# Shaping a nanobody against a TerB-C domain protein

Our target was a TerB-C domain-containing protein from an unclassified Bradyrhizobium, possibly just one domain of it. The site spanned helices, a short strand and loops, where many acidic side chains surrounded a few nonpolar ones.

Here is the target: MLTWEGLDRPYTELVQLLEQRGSMPRSEFDRHARDIGLLPDGAIERINDWSFDRFDDALIEDGDVVVLAPHLRGRLSEMKDKAA

And here is the starting binder, a nanobody of 117 residues: QVQLVESGGGLVQPGGSLRLSCAASRSLSSFIGIGWYRQAPGKERESVASHRSGRPIKYADSVKGRFTISRDNAKNTVYLQMNSLKPEDTAVYYCTTVDRRTYRPSWGQGTQVTVSS

Modelled complex:
């Protein structure tokens, strides 16, 4: 459903889920990624590559808990509004 | 975690130059990204210069041709050479890094740059 400049499904769906949650355990993120046919590490890398090109920063902070970068939330919302 | 200490700011006349330094407490090779952003009072922060490992250096259009990011790996130090300074360059300048393993950002306390007659 969601397509943004330079990022298509299913990656946009992962970003939106993480945006809604703010953060989640890495194991939960991995399950969601696999359910939509993605390798979790590859998805993080692809989304962060896109975010570096778009925002000059990484969108997903990785660790035992996966976090949507709080300082990019406003920019992500603005970008999505323009794409609507 | 990582400590970043910016220095080299100050008061300078329009057309002048400054060189900012950013000393990192870890090897620069431990970062996938380095850069500088700035924030003027009442404004959103903006990226000034950034370099992600394996990609071209990016500059904001407003500083392209006037500012140059560089580094000294032996000293764990990142630089921003700022030439032809304008009043609109007045801001607090922050060095930024992005951890290679976690993608987590770090930034220092900032250094004030004021461009005024």
């Amino acid at each position: 459903m969601l397509t943004w400049e330079g990022l298509d499904r299913p990656y946009t769906e992962l970003v939106q889920l993480l945006e809604q949650r703010g953060s989640m355990p890495r194991s939960e993120f991995d399950r969601h990624a696999r359910d939509i046919g993605l390798l979790p590490d590859g998805a993080i890398e692809r989304i962060n590559d896109w975010s570096f090109d778009r925002f000059d920063d990484a969108l997903i902070e990785d660790g035992d808990v996966v976090v949507l970068a709080p300082h990019l939330r406003g920019r992500l919302s603005e970008m999505k509004d323009k794409a609507a | 975690q990582v400590q970043l200490v910016e220095s080299g700011g100050g008061l300078v006349q329009p057309g002048g130059s400054l060189r900012l330094s950013c000393a990192a407490s870890r090897s620069l090779s431990s970062f996938i990204g380095i850069g500088w952003y700035r924030q003027a009072p009442g404004k959103e922060r903006e990226s000034v210069a950034s370099h992600r490992s394996g990609r071209p250096i990016k500059y904001a259009d407003s500083v392209k041709g006037r500012f140059t990011i560089s580094r000294d790996n032996a000293k764990n130090t990142v630089y921003l050479q700022m030439n032809s300074l304008k009043p609109e360059d007045t801001a607090v300048y922050y060095c930024t890094t992005v951890d290679r393993r976690t993608y987590r950002p770090s930034w220092g306390q900032g250094t004030q740059v004021t461009v005024s007659s």

Numbering runs sequentially along each chain, without any antibody scheme. Every structure and binding effect I describe was predicted by computation, and none was measured.

## The CDR2 and CDR3 contacts

Let's begin with R52Y/T102Y/R104Y. In the binder's CDR2, R52 had formed a salt bridge with target D49 and leaned on target F52. In CDR3, T102 had shared a backbone hydrogen bond with target D62, and R104 had rested against target E61. According to the structural model, these mutations sharply decreased binding. No reliable pose emerged. Removing two positive charges beside an acidic surface plausibly hurt, though we cannot blame any single mutation.

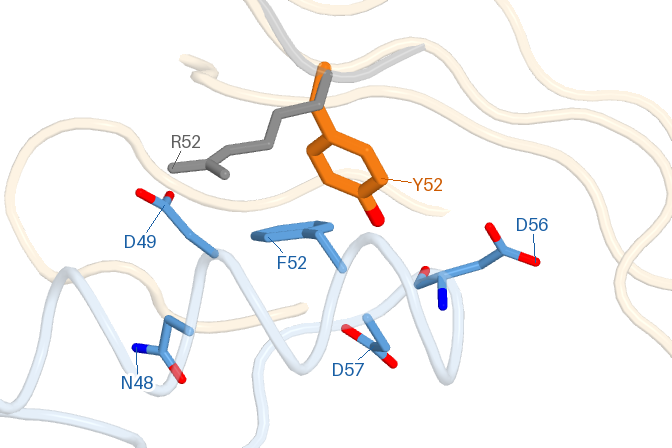
R52Y is overlaid on the earlier pose near target D49 and F52, with the old side chain gray, the new one orange and target residues blue. Here and below, any dashes link polar atoms that lie close in one sampled model; the text counts only contacts that most of the models share.

The next candidate, Y103N, replaced a CDR3 tyrosine that lay against target I44, N48 and A58. Predicted binding came out far weaker than for the running best, still the starting design. The binder's placement became uncertain, perhaps because a small amide could not cover the surface that the ring had.

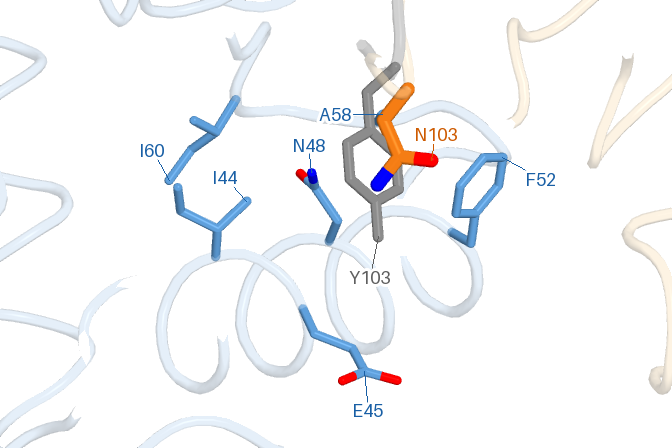
Y103N is overlaid on the earlier pose beside target I44, N48 and A58.

S50A/R55K changed CDR2, where S50 had grazed target D56 and R55 had paired with target D53. Here the model's call was that binding stayed about flat. Binder A50 settled against target D56, K55 found no steady partner, and R104 lost its contact with target E61. The R55 salt bridge seemed dispensable, unless the new packing offset its loss. Neither mutation was kept.

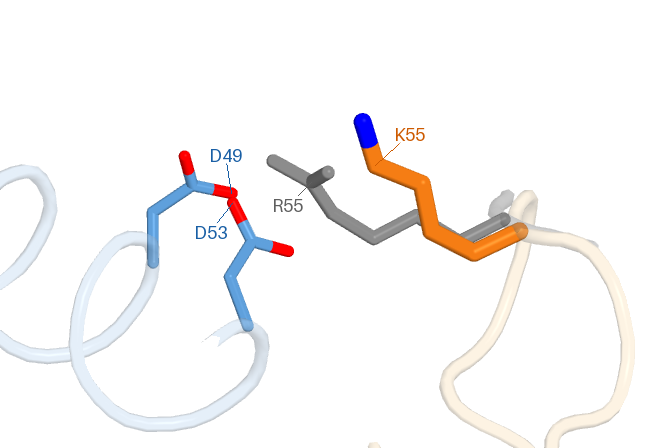
R55K is shown with target D49 and D53.

## CDR3 between helix and strand

T102D put an acid where the binder's backbone had bonded to that of target D62. With it present, the binder's hold was expected to loosen greatly. The model could not place the binder with confidence, and repulsion from target E61 and D62 was a reasonable suspect.

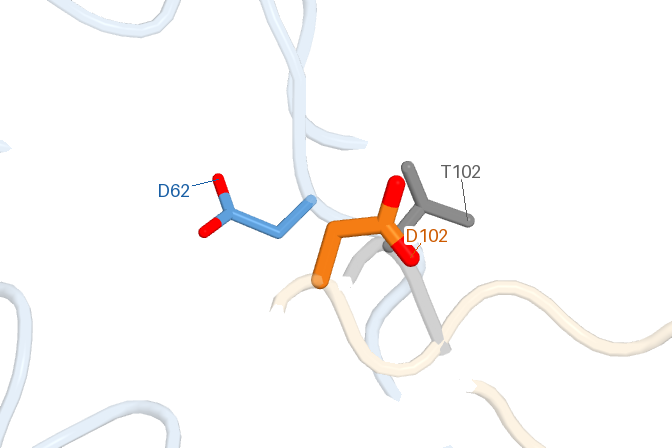
T102D is shown beside target D62.

What about T102G, which removed the side chain at that same backbone contact? Per the model, it probably impaired recognition severely. Again there was no dependable pose. Glycine can make the same hydrogen bond, so the cost may have come from extra flexibility in this version of the loop.

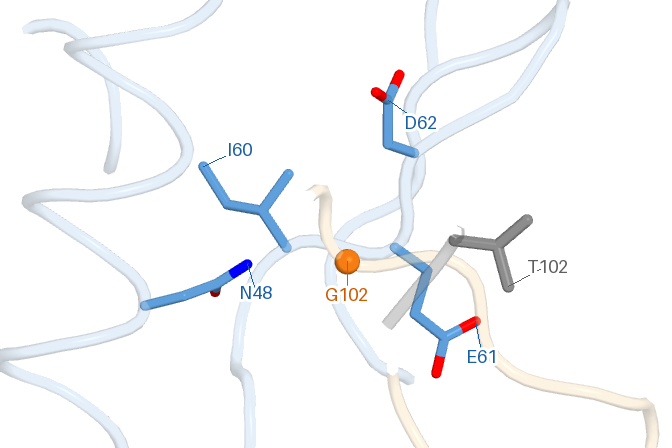
T102G is shown with target I60, E61 and D62.

Y103I offered target I44, N48 and A58 a branched hydrocarbon in place of the tyrosine ring. According to the structural model, it decreased binding steeply. The complex was left poorly defined, suggesting that being hydrophobic was not enough here.

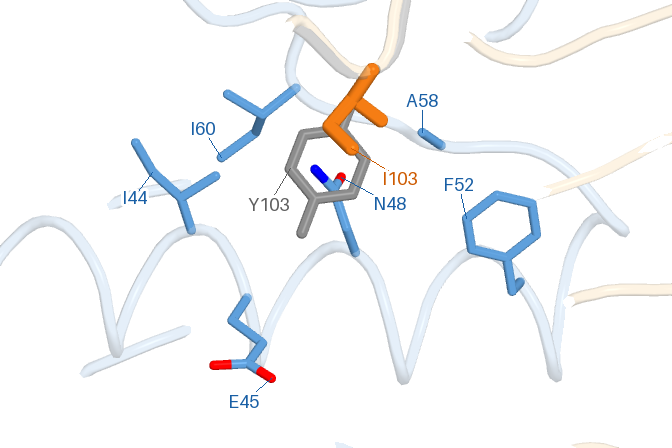
Y103I is overlaid on the earlier pose among target I44, N48 and A58.

Y103F kept the ring that had touched those residues and removed its hydroxyl. Computed binding came out much weaker than for the running best. No convincing arrangement was found. The hydroxyl apparently mattered, although the starting contacts did not show why.

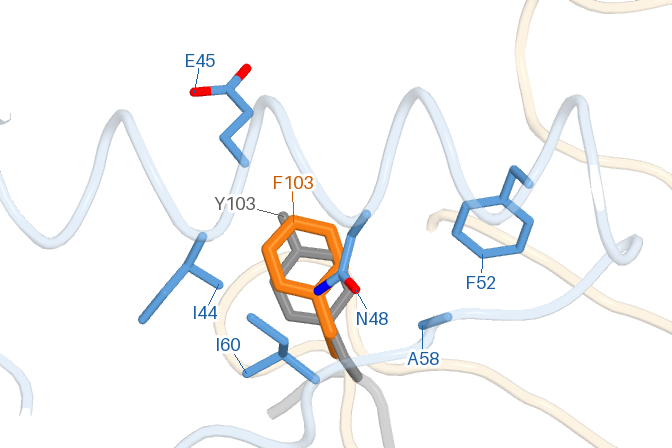
Y103F is shown with target I44, E45, N48 and A58.

Then came R55G/Y103N/P105G. Binder R55 had paired with target D53, Y103 had covered the patch around target N48, and P105 had sat against target E61. The model's call was that binding went far down. It gave no trustworthy pose, and since Y103N had done the same alone, we learned little about the glycines.

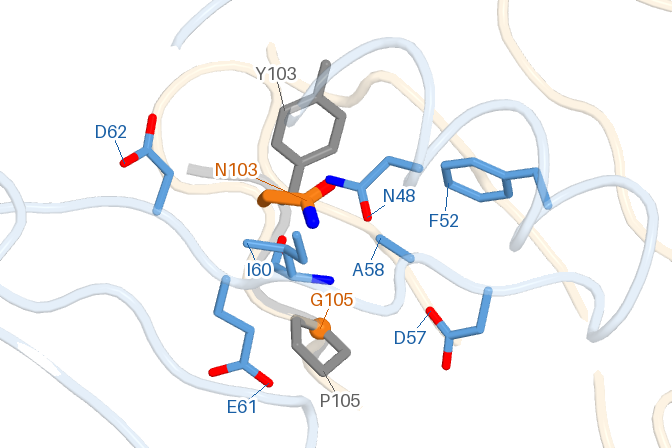
Y103N/P105G is overlaid on the earlier pose near target N48, A58 and E61.

## Around target F52 and the acidic loop

I32E/P105R, also made on the starting design, changed a CDR1 residue touching target F52 and the CDR3 proline against target E61. With both present, the binder's hold was predicted to tighten, and this candidate became the running best. Binder E32 still lay on target F52, while R105 formed a salt bridge with target D57 and a hydrogen bond to the backbone of target D56. Binder K58 lost its bond to the backbone of target D53. An arginine among acids was an appealing explanation, but this pair alone could not assign the credit.

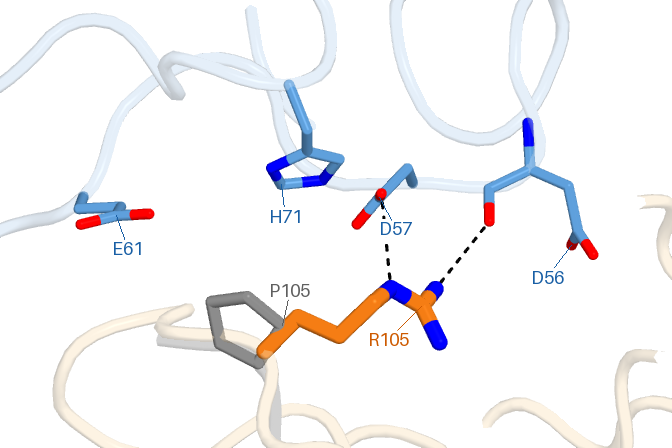
P105R is shown with target D56, D57, E61 and H71.

On that new background, R52L/T102I/R104N altered the binder's salt bridge to target D49, its backbone link to target D62 and its contact with target E61. Per the model, the combination probably impaired recognition badly. Binder L52 touched target F52 and D56, I102 kept the backbone bond, and N104 stayed against target E61. The salt bridge was gone, however, and binder V98 left target F52. Much of the packing survived, so the lost positive charge may have been the problem.

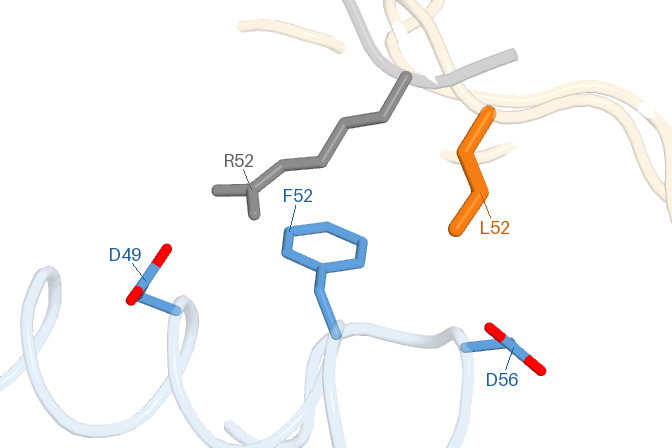
R52L is shown with target D49, F52 and D56.

Y103N was then tried on this running best, whose tyrosine touched target I44, N48, F52 and A58. According to the structural model, it greatly decreased binding. The asparagine reached only target A58, supporting the idea that the ring served to span helix and loop.

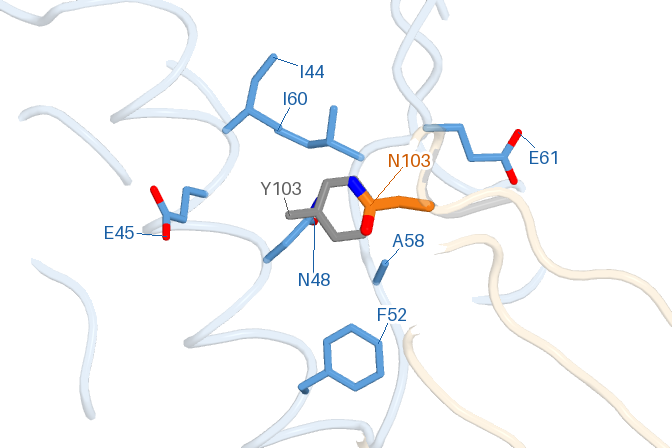
Y103N is shown among target I44, N48, F52 and A58.

G33N added a side chain at a CDR1 position that had made no steady contact. Predicted binding came out stronger than for the running best, and the mutation was carried forward. Binder N33 now rested on target F52, probably filling space beside the ring that glycine had left empty.

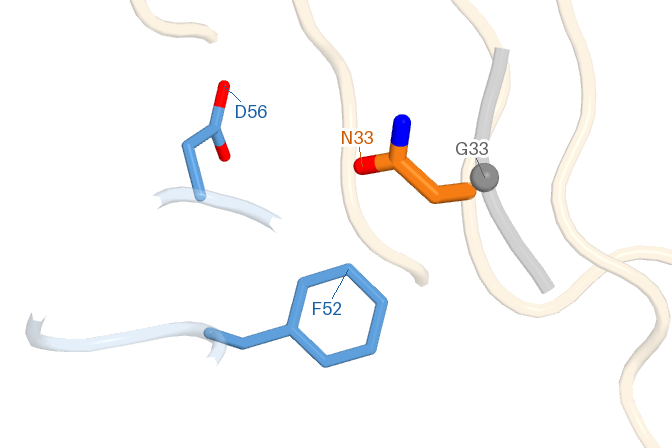
G33N is shown with target F52 and D56.

## CDR3 and the neighboring framework

D99L/T102G/R104Q lay entirely in CDR3. D99 had had no steady partner, T102 had bonded to the backbone of target D62, and R104 had leaned on target E61. The model's call was that binding went up, so all three mutations joined the running best.

Binder L99 remained without steady contact, G102 kept the backbone bond, and Q104 only brushed the target. In the framework, Y37 gained hydrogen bonds to target D57 and H71. Meanwhile, binder S50 lost a hydrogen bond to target D56, and binder V98 and Y103 drew away from target F52 and A58, respectively. Perhaps the nanobody had reseated itself. Notice that T102G, damaging alone on the starting design, was tolerated in this company.

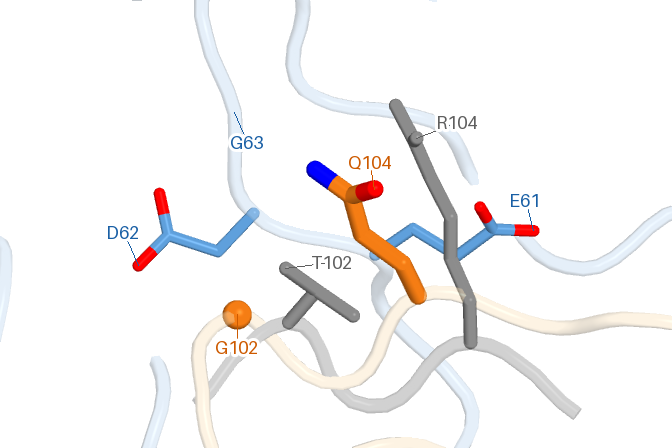
T102G/R104Q is shown beside target E61, D62 and G63.

R105P restored the original proline. By now the binder's arginine had a salt bridge to target D57, hydrogen bonds with target A58 and E61, and packing against target E61 and H71. With proline present, the hold was expected to loosen. P105 retained only the packing on target E61, and binder Y37 lost its bond to target H71. New contacts from binder K58 and Y103 apparently did not compensate. This single mutation gave us separate evidence for the arginine's value.

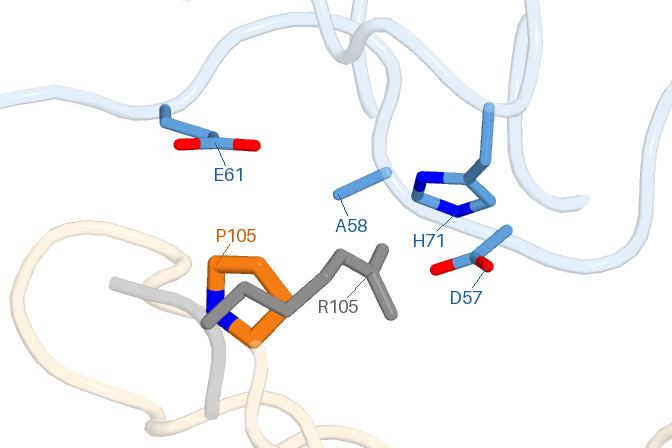
R105P is shown with target D57, A58, E61 and H71.

R52I/Y103S/R105V replaced the binder arginines paired with target D49 and D57, along with the tyrosine, which now also hydrogen-bonded to target E45. Per the model, this probably impaired recognition drastically. No credible pose remained, plausibly because charge pairing and ring packing disappeared together.

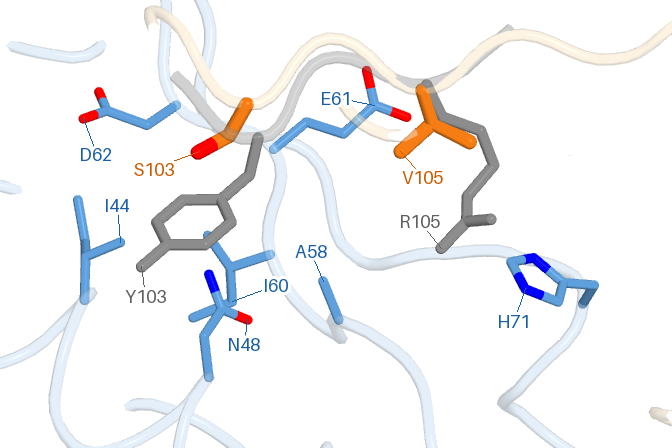
Y103S/R105V is overlaid on the earlier pose near target I44, N48, E61 and H71.

## The patch around target N48

V98Y enlarged a CDR3 residue that had only skimmed target D57 and A58. According to the structural model, it decreased binding sharply. Yet Y98 touched target A58 and hydrogen-bonded to target N48 and the backbone of target I60. The backbone bond with target D62 passed from binder G102 to Y103, which lost its bond to target E45. The added ring likely pushed the loop out of register, costing more than its own contacts earned.

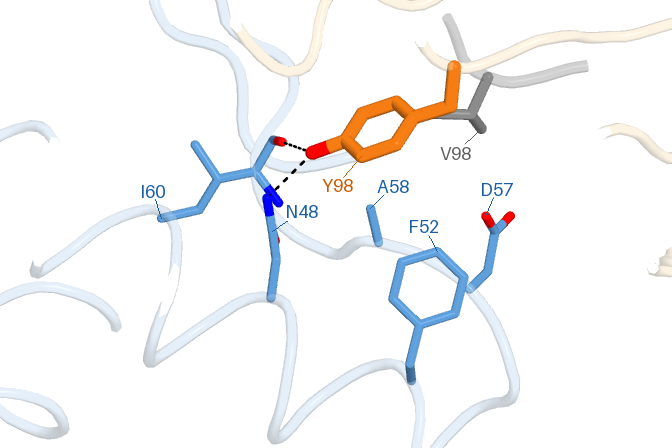
V98Y is shown with target N48, A58 and I60.

In R52N/G102R/Y103N, the old binder residues had supplied the salt bridge to target D49, the backbone bond to target D62 and the ring against target I44, E45 and N48. Modelled binding came out far weaker than for the running best. There was no reliable pose to interpret, although the result agreed with earlier candidates carrying Y103N.

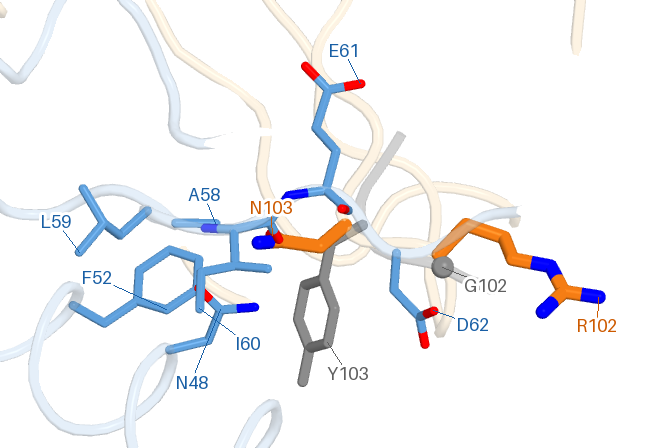
G102R/Y103N is overlaid on the earlier pose near target N48, E61 and D62.

Y103S, on its own, put a short hydroxyl-bearing side chain where the ring had met target I44, E45 and N48. The model's call was that binding went down. Binder S103 hydrogen-bonded to target N48, and R105 gained polar contacts with target E61 and H71, but the ring's packing and the G102 backbone bond were lost. The drop was milder than for other replacements here, perhaps owing to those new bonds or the different background.

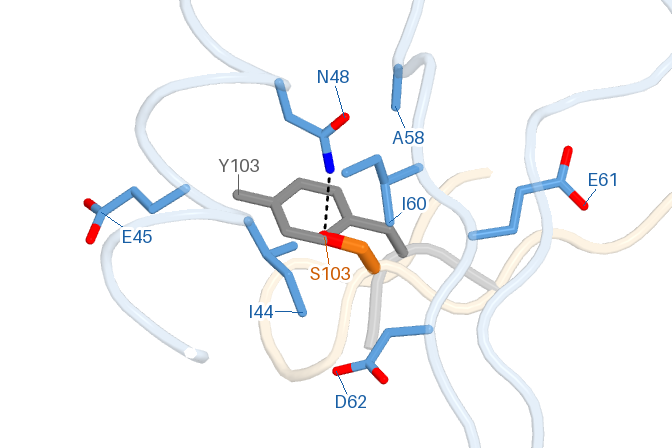
Y103S is shown with target I44, E45 and N48.

S50T/G102I/Y103R changed the binder's serine bonded to the backbone of target D56, its glycine paired with target D62, and that same tyrosine. With these present, the hold was predicted to loosen dramatically. The binder could not be placed reliably, so the cause stayed open, but adding positive charge near acids was evidently no guarantee of a gain.

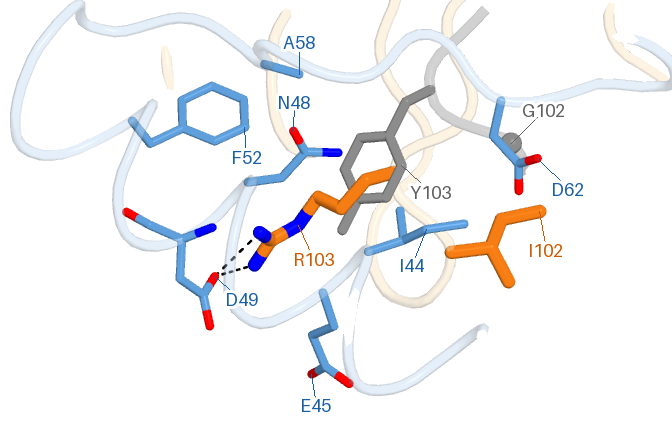
G102I/Y103R is overlaid on the earlier pose near target E45, N48, D49 and D62.

## The interface as a whole

The overall best design carried I32E/G33N/D99L/T102G/R104Q/P105R. Its predicted binding was far better than that of the starting design, and its interface was modelled with confidence.

Here is its sequence: QVQLVESGGGLVQPGGSLRLSCAASRSLSSFENIGWYRQAPGKERESVASHRSGRPIKYADSVKGRFTISRDNAKNTVYLQMNSLKPEDTAVYYCTTVLRRGYQRSWGQGTQVTVSS

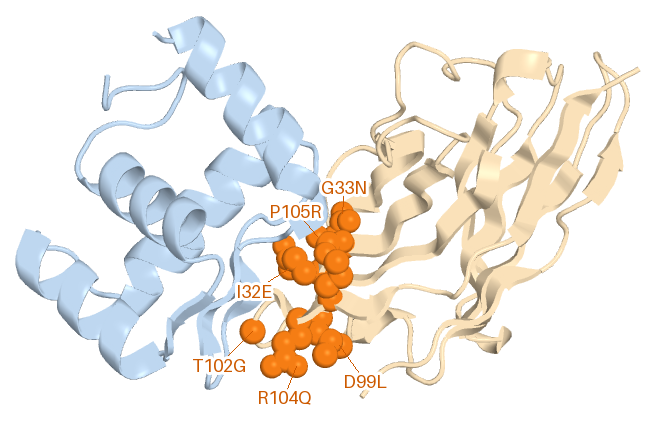
The whole final complex is shown with the target pale blue, the binder pale orange and the side chains that differ from the start as orange spheres.

So what did this target want? Most clearly, the predictions favored tyrosine at binder position 103, lying against target I44, E45 and N48 and hydrogen-bonding to target E45. They favored arginine at 105, paired with target D57. Arginine also looked preferable at 52, facing target D49, though it was never changed alone. Asparagine at binder position 33 added cover for target F52, while binder Y37, S50 and W107 completed the contacts with the acidic loop and target H71. Binder position 102 worked through its backbone, and whether glycine suited it depended on the rest of the design.

The predictions argued against replacing binder Y103, even with phenylalanine, against aspartate at 102 or a bulky tyrosine at 98, and against giving up the arginines paired with target D49 and D57.